# A nanobody against a Desulfovibrio HicB antitoxin

A site that mixes oily and polar groups asks a binder to cover hydrocarbon without stranding charges or hydrogen-bonding atoms away from water. The site here, on a type II toxin-antitoxin system HicB family antitoxin from Desulfovibrio, posed that problem across strands, loops and a helix bearing aliphatic, aromatic and acidic side chains. Nothing was measured: the structures and outcomes are all computed predictions.

Target sequence, possibly a single domain: MKTYFAAFIPSDGQWAVLFADFELSTQGDTLGEAFAAAQEALHGRVKCMMEDGEALPEPSDMVQARSRIAHWCAEEDLPLPEGTLFQMVPCEEVSTRLVRVNVSFPESVLERIDAKAKLAGMTRSGFLAVAAQRYQA

Starting nanobody (VHH, 115 residues): QVQLQESGGGLVQAGGSLRLSCAASGSLASLTVRTWYRQAPGKQREWVATMTPGGRTKYASSVEGRFTLSRDNAKNTVYLQMNSLKPEDTAVYYCNLRFFGNEYWGQGTQVTVSS

Predicted starting complex, target first:
Amino acid sequence: MKTYFAAFIPSDGQWAVLFADFELSTQGDTLGEAFAAAQEALHGRVKCMMEDGEALPEPSDMVQARSRIAHWCAEEDLPLPEGTLFQMVPCEEVSTRLVRVNVSFPESVLERIDAKAKLAGMTRSGFLAVAAQRYQA
Amino acid sequence: QVQLQESGGGLVQAGGSLRLSCAASGSLASLTVRTWYRQAPGKQREWVATMTPGGRTKYASSVEGRFTLSRDNAKNTVYLQMNSLKPEDTAVYYCNLRFFGNEYWGQGTQVTVSS
Repeated sequence: MKTYFAAFIPSDGQWAVLFADFELSTQGDTLGEAFAAAQEALHGRVKCMMEDGEALPEPSDMVQARSRIAHWCAEEDLPLPEGTLFQMVPCEEVSTRLVRVNVSFPESVLERIDAKAKLAGMTRSGFLAVAAQRYQA
Repeated sequence: QVQLQESGGGLVQAGGSLRLSCAASGSLASLTVRTWYRQAPGKQREWVATMTPGGRTKYASSVEGRFTLSRDNAKNTVYLQMNSLKPEDTAVYYCNLRFFGNEYWGQGTQVTVSS
């Protein structure tokens, strides 16, 4: 499980969240809500990146994260307020949740997939997942 | 999550004034970069003016001295006061809001300056 630093910035009675290693932001009315939103946003970004075959960035340490956020703030003329917190946000595991998708196959291809799945004692979905992992490009 | 609502466009004679508004949902106004762009028929979209999160304003040379940005953080709204309007200011004006890696655009509002 990877963790990524984010800055939690108090502003206008709310909290903004800025990640050091992603172009990703979110917010919450309270610090607790902002942290929950940060976990959800990170989970969604990582899930999309993994589905697209993109490599995840190497997590910054605290020194790097502070430097990256400070640099961005200076470029945007953003006065970083006192009370800004830097916190590690855990990345939820992506691989165990089932997601339903719609796909199309030629009829004869689908029949072959289903026949092979049945012989292996697998569902259609289980067979396809194993086959995709074993495919050598 | 963020929605932009533009208003204030219209038809005005040369030398006149208009005030455009760009209202955004939410209350993080002091953390956003607000930008106005415009696009005249047959031309590329051009930058007009930007307000930084810190409140600094920057203007394109073609409008400097005539256009003024301001904001009302309580309403999360940025205004573009356009004075001494010229026919060449005729364009669709777009509001842009940037909050780090998130960017939002308005639908645009038509400004027409007759000679």

Residues are numbered sequentially along each chain, without an antibody numbering scheme. Each step made one mutation in the nanobody and compared the result with the reference, the best design up to that point. The first reference was the starting nanobody, which had no reliably predicted position on the target.

## Across the three CDR loops

Step 1, Gly54Phe in CDR2, was predicted to weaken binding. It put a large aromatic ring where there had been no side chain and restricted the backbone. Neither version docked convincingly, so the loss could not be traced to a contact.

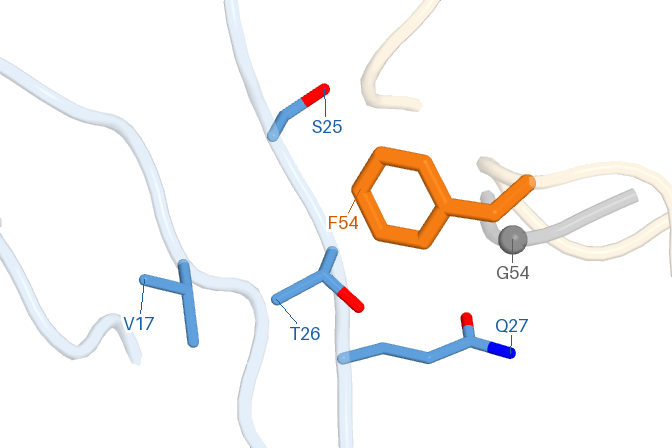
Gly54Phe near target Val17, Ser25, Thr26 and Gln27, with the old binder laid onto the new pose (old side chain gray, new one orange, target residues blue). Throughout, dashed lines are the polar contacts of just the one model drawn; the text counts only contacts that most of the models share.

In step 2, Phe100Glu in CDR3 gave weaker predicted binding. A hydrophobic ring became a carboxylate, which is costly to bury and could be repelled by an acidic surface. With both placements uncertain, this was only a chemical inference.

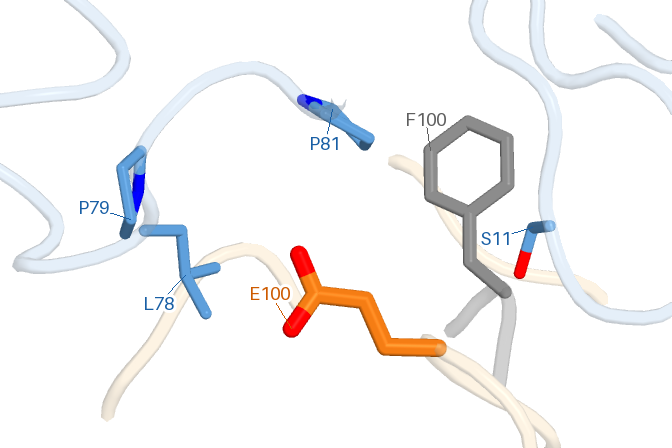
Phe100Glu near target Ser11, Leu78, Pro79 and Pro81, with the old binder laid onto the new pose.

Step 3 made Leu31Tyr in CDR1, which was expected to reduce affinity. Tyrosine is longer, flatter and more polar than leucine, but there was no dependable complex in which to see which difference mattered.

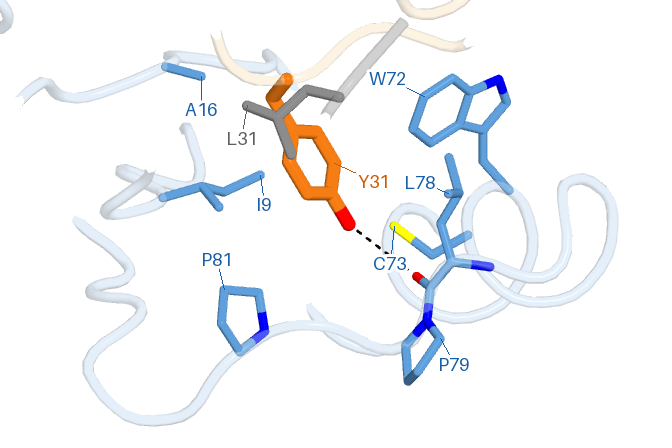
Leu31Tyr with target Ile9, Ala16, Trp72 and Leu78 among the surrounding residues.

Predicted binding was weaker with Phe99Tyr in CDR3, step 4. The mutation added only a hydroxyl to the ring. The binder's position stayed unresolved, leaving no contacts to explain the result.

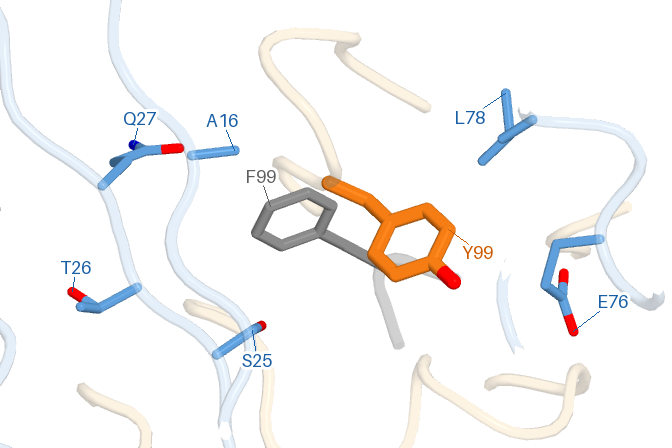
Phe99Tyr with target Ala16, Ser25, Thr26 and Gln27 among the surrounding residues.

Gly54Arg, step 5, was predicted to weaken binding. A positive charge in CDR2 might have been thought to complement the target's acidic residues, yet it produced no credible docking. The starting nanobody remained the reference.

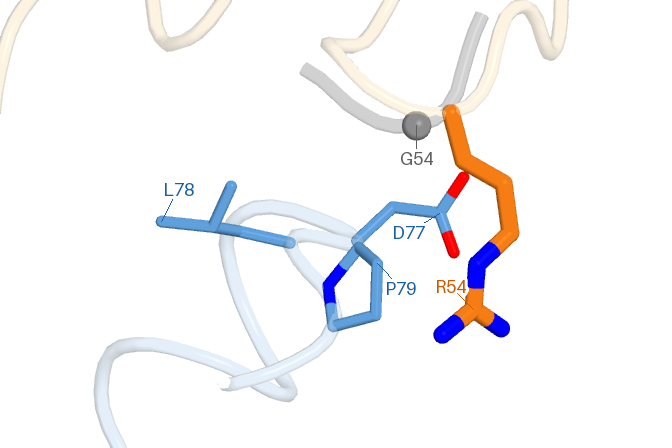
Gly54Arg beside target Asp77, Leu78 and Pro79.

Step 6, Thr32Ala in CDR1, gave stronger predicted binding and became the reference. Ala32 made no consistent contact with the target, so the benefit was probably indirect. Removing the branched, polar threonine may have let CDR1 or its neighbors settle into a better shape. The complex was now defined well enough to read, with CDR1 near target Ser11 and Gln14, CDR2 at Asp77 and Leu78, and CDR3 by the strand carrying Ser25.

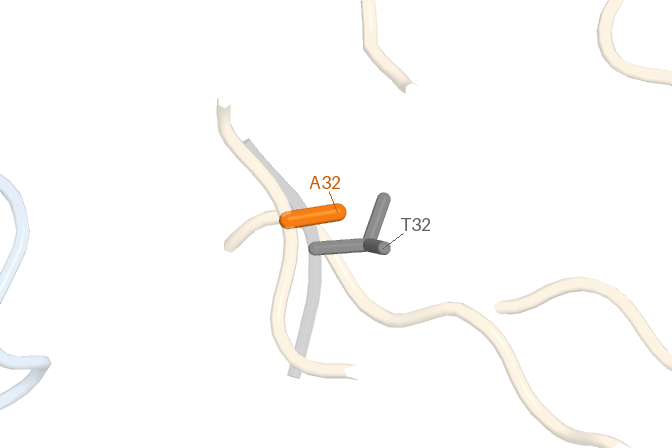
Thr32Ala, with no target residue close enough to be drawn.

## CDR1 and CDR2 at the target's strands and Asp77 loop

In step 7, Leu31Trp was expected to reduce affinity sharply. Binder Leu31 had nestled against target Ile9, Ser11 and Leu78, and with tryptophan the complex could no longer be placed reliably. Together with the tyrosine in step 3, this suggested a space suited to a compact aliphatic group and too tight for a large, rigid ring.

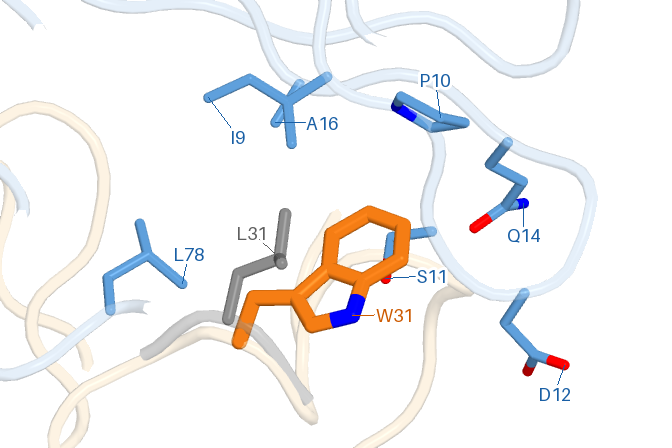
Leu31Trp laid onto the earlier design's pose, near target Ile9, Ser11, Gln14 and Leu78.

Step 8 repeated Gly54Phe, now alongside Ala32, and predicted binding was much weaker. In the reference, binder Gly54 formed a main-chain hydrogen bond with the backbone of target Asp77. The mutant had no well-defined docking. Such a bond needs the two chains to approach closely, which a phenyl ring may have prevented.

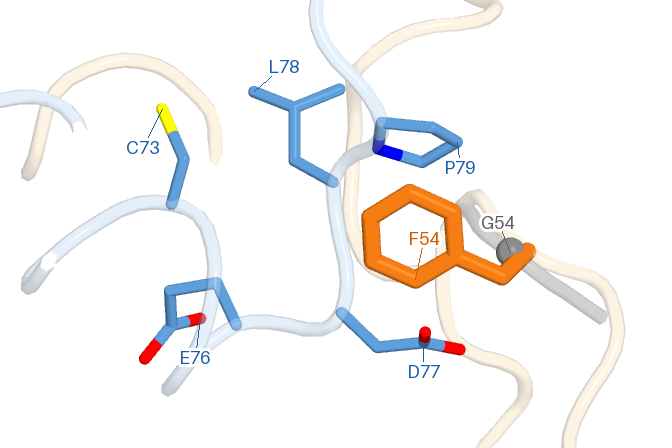
Gly54Phe laid onto the earlier design's pose, near target Glu76, Asp77, Leu78 and Pro79.

Ser27Gly in CDR1, step 9, was predicted to strengthen binding. Binder Ser27 had hydrogen-bonded through its backbone to target Ser11 and Gln14, rested against Gln14 and made a hydrogen bond to target Gln27. Glycine kept only the backbone bonds. The shorter contact list did not explain the gain, though glycine's conformational freedom may have let those bonds form with less strain. The mutation joined Ala32 in the reference.

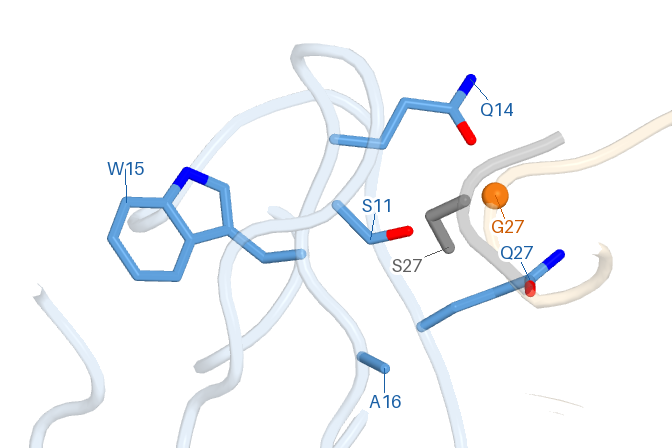
Ser27Gly beside target Ser11, Gln14, Trp15, Ala16 and Gln27.

Step 10, Gly54Glu, was predicted to weaken binding greatly. The reference's backbone bond to target Asp77 gave way to an uncertain placement. Repulsion from target Glu76 and Asp77 may have contributed, but aromatic and positive residues had also fared worse here. The simplest common explanation was that the position needed glycine's small size or its backbone angles.

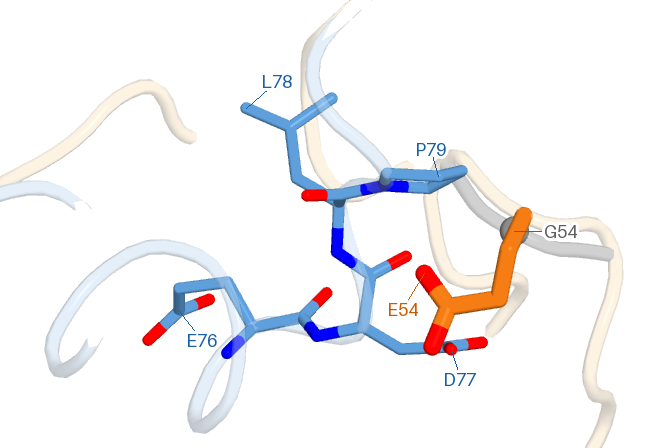
Gly54Glu laid onto the earlier design's pose, near target Glu76, Asp77, Leu78 and Pro79.

Predicted binding was weaker after Gly27Tyr in step 11. The tyrosine lay against target Gln27, but the backbone bonds to target Ser11 and Gln14 were gone. Binder Leu28 also lost target Gln27, and binder Leu31 lost Ile9. In CDR3, Phe99 gained target Leu18, while Phe100 left Cys73 and picked up Glu23 and Leu24. The ring seemed to have shifted the whole binder, with the new packing failing to repay the disruption of CDR1.

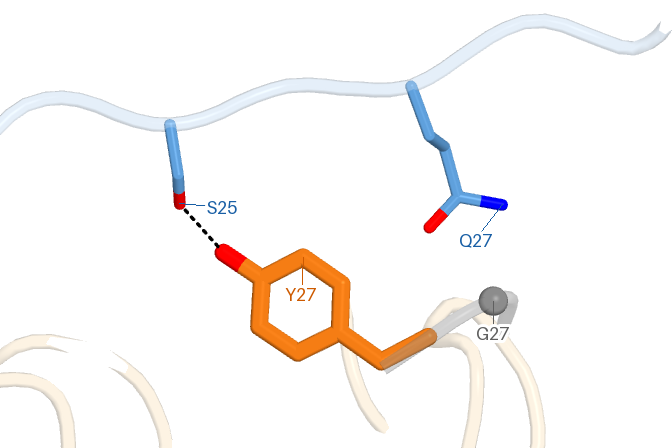
Gly27Tyr near target Ser25 and Gln27, with the old binder laid onto the new pose.

Step 12 introduced Thr52Phe in CDR2, and expected affinity fell steeply. Binder Thr52 had both touched and hydrogen-bonded to target Asp77. Phenylalanine lay against Glu76 and Asp77 but could not supply the bond, and binder Arg56 lost its contact with Asp77 too. A nonpolar ring was probably a poor partner for carboxylates, which need hydrogen-bond donors or water.

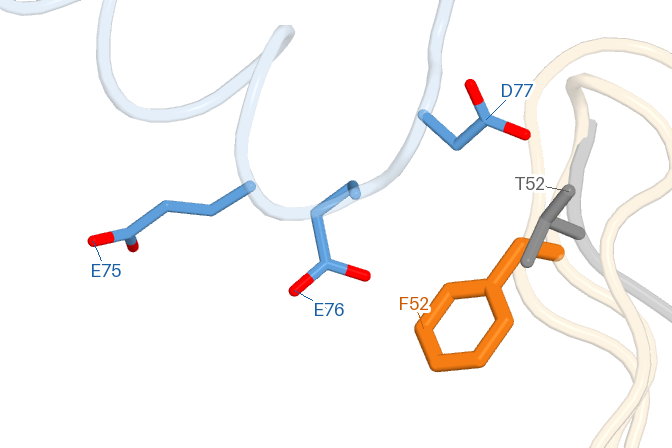
Thr52Phe beside target Glu75, Glu76 and Asp77.

## CDR3 and the strand around Ser25

Phe99Tyr returned in step 13, on the reference carrying Gly27 and Ala32, and was predicted to weaken binding severely. Binder Phe99 had sat against target Ala16 and Ser25, with a backbone hydrogen bond to Ser25. The tyrosine version had no trustworthy placement. Its hydroxyl may have lacked room or a polar partner, which would also fit step 4.

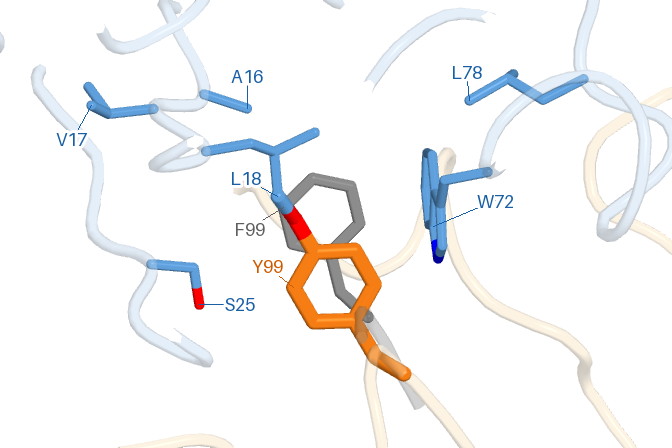
Phe99Tyr with target Ala16, Leu18, Ser25 and Trp72 among the surrounding residues.

In step 14, Gly101Gln in CDR3 was expected to enhance affinity. Binder Gly101 had only grazed target Ser25. Glutamine reached across to lie against target Glu23 and Leu24, hydrogen-bonding to the Leu24 backbone and to Ser25. Its neutral amide can both donate and accept hydrogen bonds, which plausibly suited this polar approach to the strand. The mutation was carried into the reference.

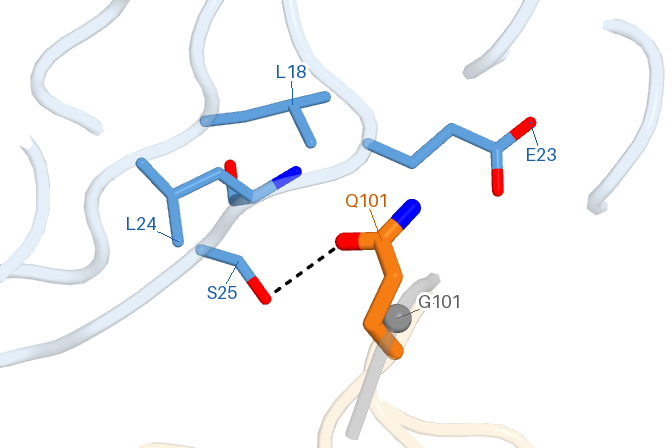
Gly101Gln beside target Leu18, Glu23, Leu24 and Ser25.

## CDR2 against Asp77 and Leu78

Step 15, Pro53Ala, left predicted binding far weaker. Binder Pro53 had pressed against target Leu78, whereas the alanine mutant could not be positioned with confidence. Proline offers both a hydrophobic ring and a constrained backbone, so it may have covered Leu78 while also holding binder Thr52 and Gly54 toward Asp77. This mutation could not separate those roles.

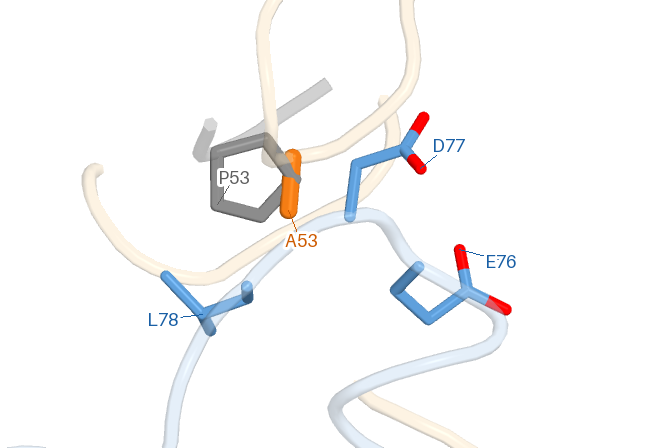
Pro53Ala beside target Glu76, Asp77 and Leu78.

Arg56Tyr in CDR2, step 16, was predicted to weaken binding. Binder Arg56 had lain against target Asp77, which tyrosine only brushed. Although no salt bridge had been modelled for this arginine, its flexible, positive side chain probably suited the acidic loop better than a stiff, neutral ring. The reference was unchanged.

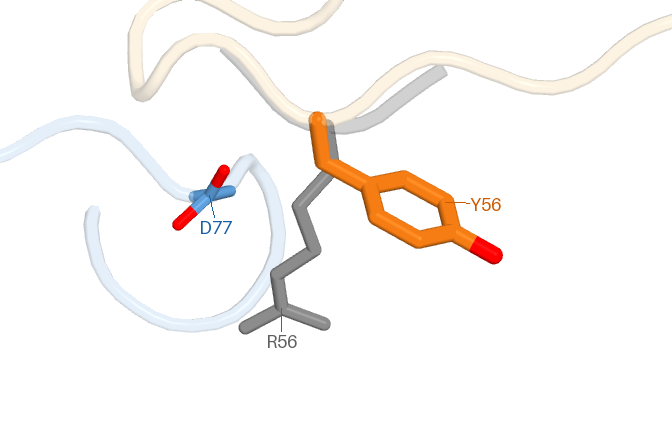
Arg56Tyr beside target Asp77.

## The resulting complex

The best design was the reference from step 14, carrying Ser27Gly, Thr32Ala and Gly101Gln. Its predicted binding was far stronger than that of the starting nanobody, although the modelled interface was only moderately confident.

Final sequence: QVQLQESGGGLVQAGGSLRLSCAASGGLASLAVRTWYRQAPGKQREWVATMTPGGRTKYASSVEGRFTLSRDNAKNTVYLQMNSLKPEDTAVYYCNLRFFQNEYWGQGTQVTVSS

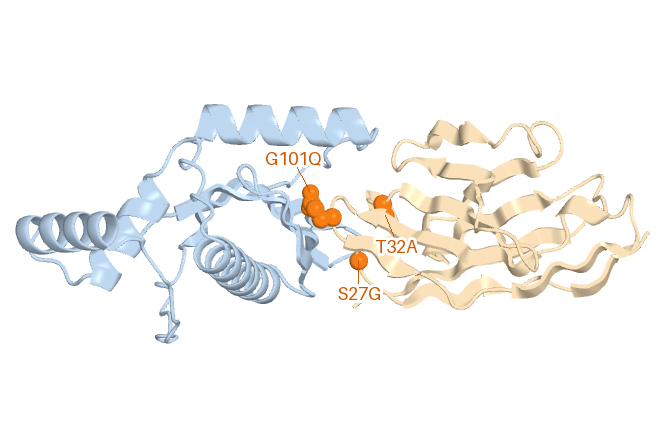
The whole final complex, with the target pale blue, the binder pale orange and the side chains that differ from the start as orange spheres.

## What this target wants from a binder

In CDR1, the predictions favored small or compact residues. Binder position 27 did best as glycine, bonding through its backbone to target Ser11 and Gln14. Position 31 suited leucine, set against target Ile9, Ser11 and Leu78, and position 32 preferred alanine to threonine despite having no steady contact. Binder Leu28 on target Gln27 and Ser30 bonded to target Ser11 also contributed contacts, but were never varied.

In CDR2, they favored a close fit to the target's acidic loop. That meant a small hydrogen-bond donor, Thr52, for target Asp77, then Pro53 against target Leu78, Gly54 for the backbone bond to Asp77, and Arg56 alongside that aspartate.

In CDR3, they favored nonpolar rings flanked by polar groups. Binder Phe99 covered target Ala16 and Ser25, and Phe100 lay among target Leu18, Trp72, Cys73, Glu76 and Leu78. Position 101 benefited from an amide long enough to reach target Leu24 and Ser25. Binder Arg98, salt-bridged to target Glu76, and Asn102, hydrogen-bonded to target Ser25, were not tested.

The predictions argued against aromatic replacements at binder positions 27, 31, 52 and 56, trimming Pro53 to alanine, a hydroxyl on Phe99, and bulky or charged side chains at 54. On less certain evidence, they also disfavored an acid at position 100.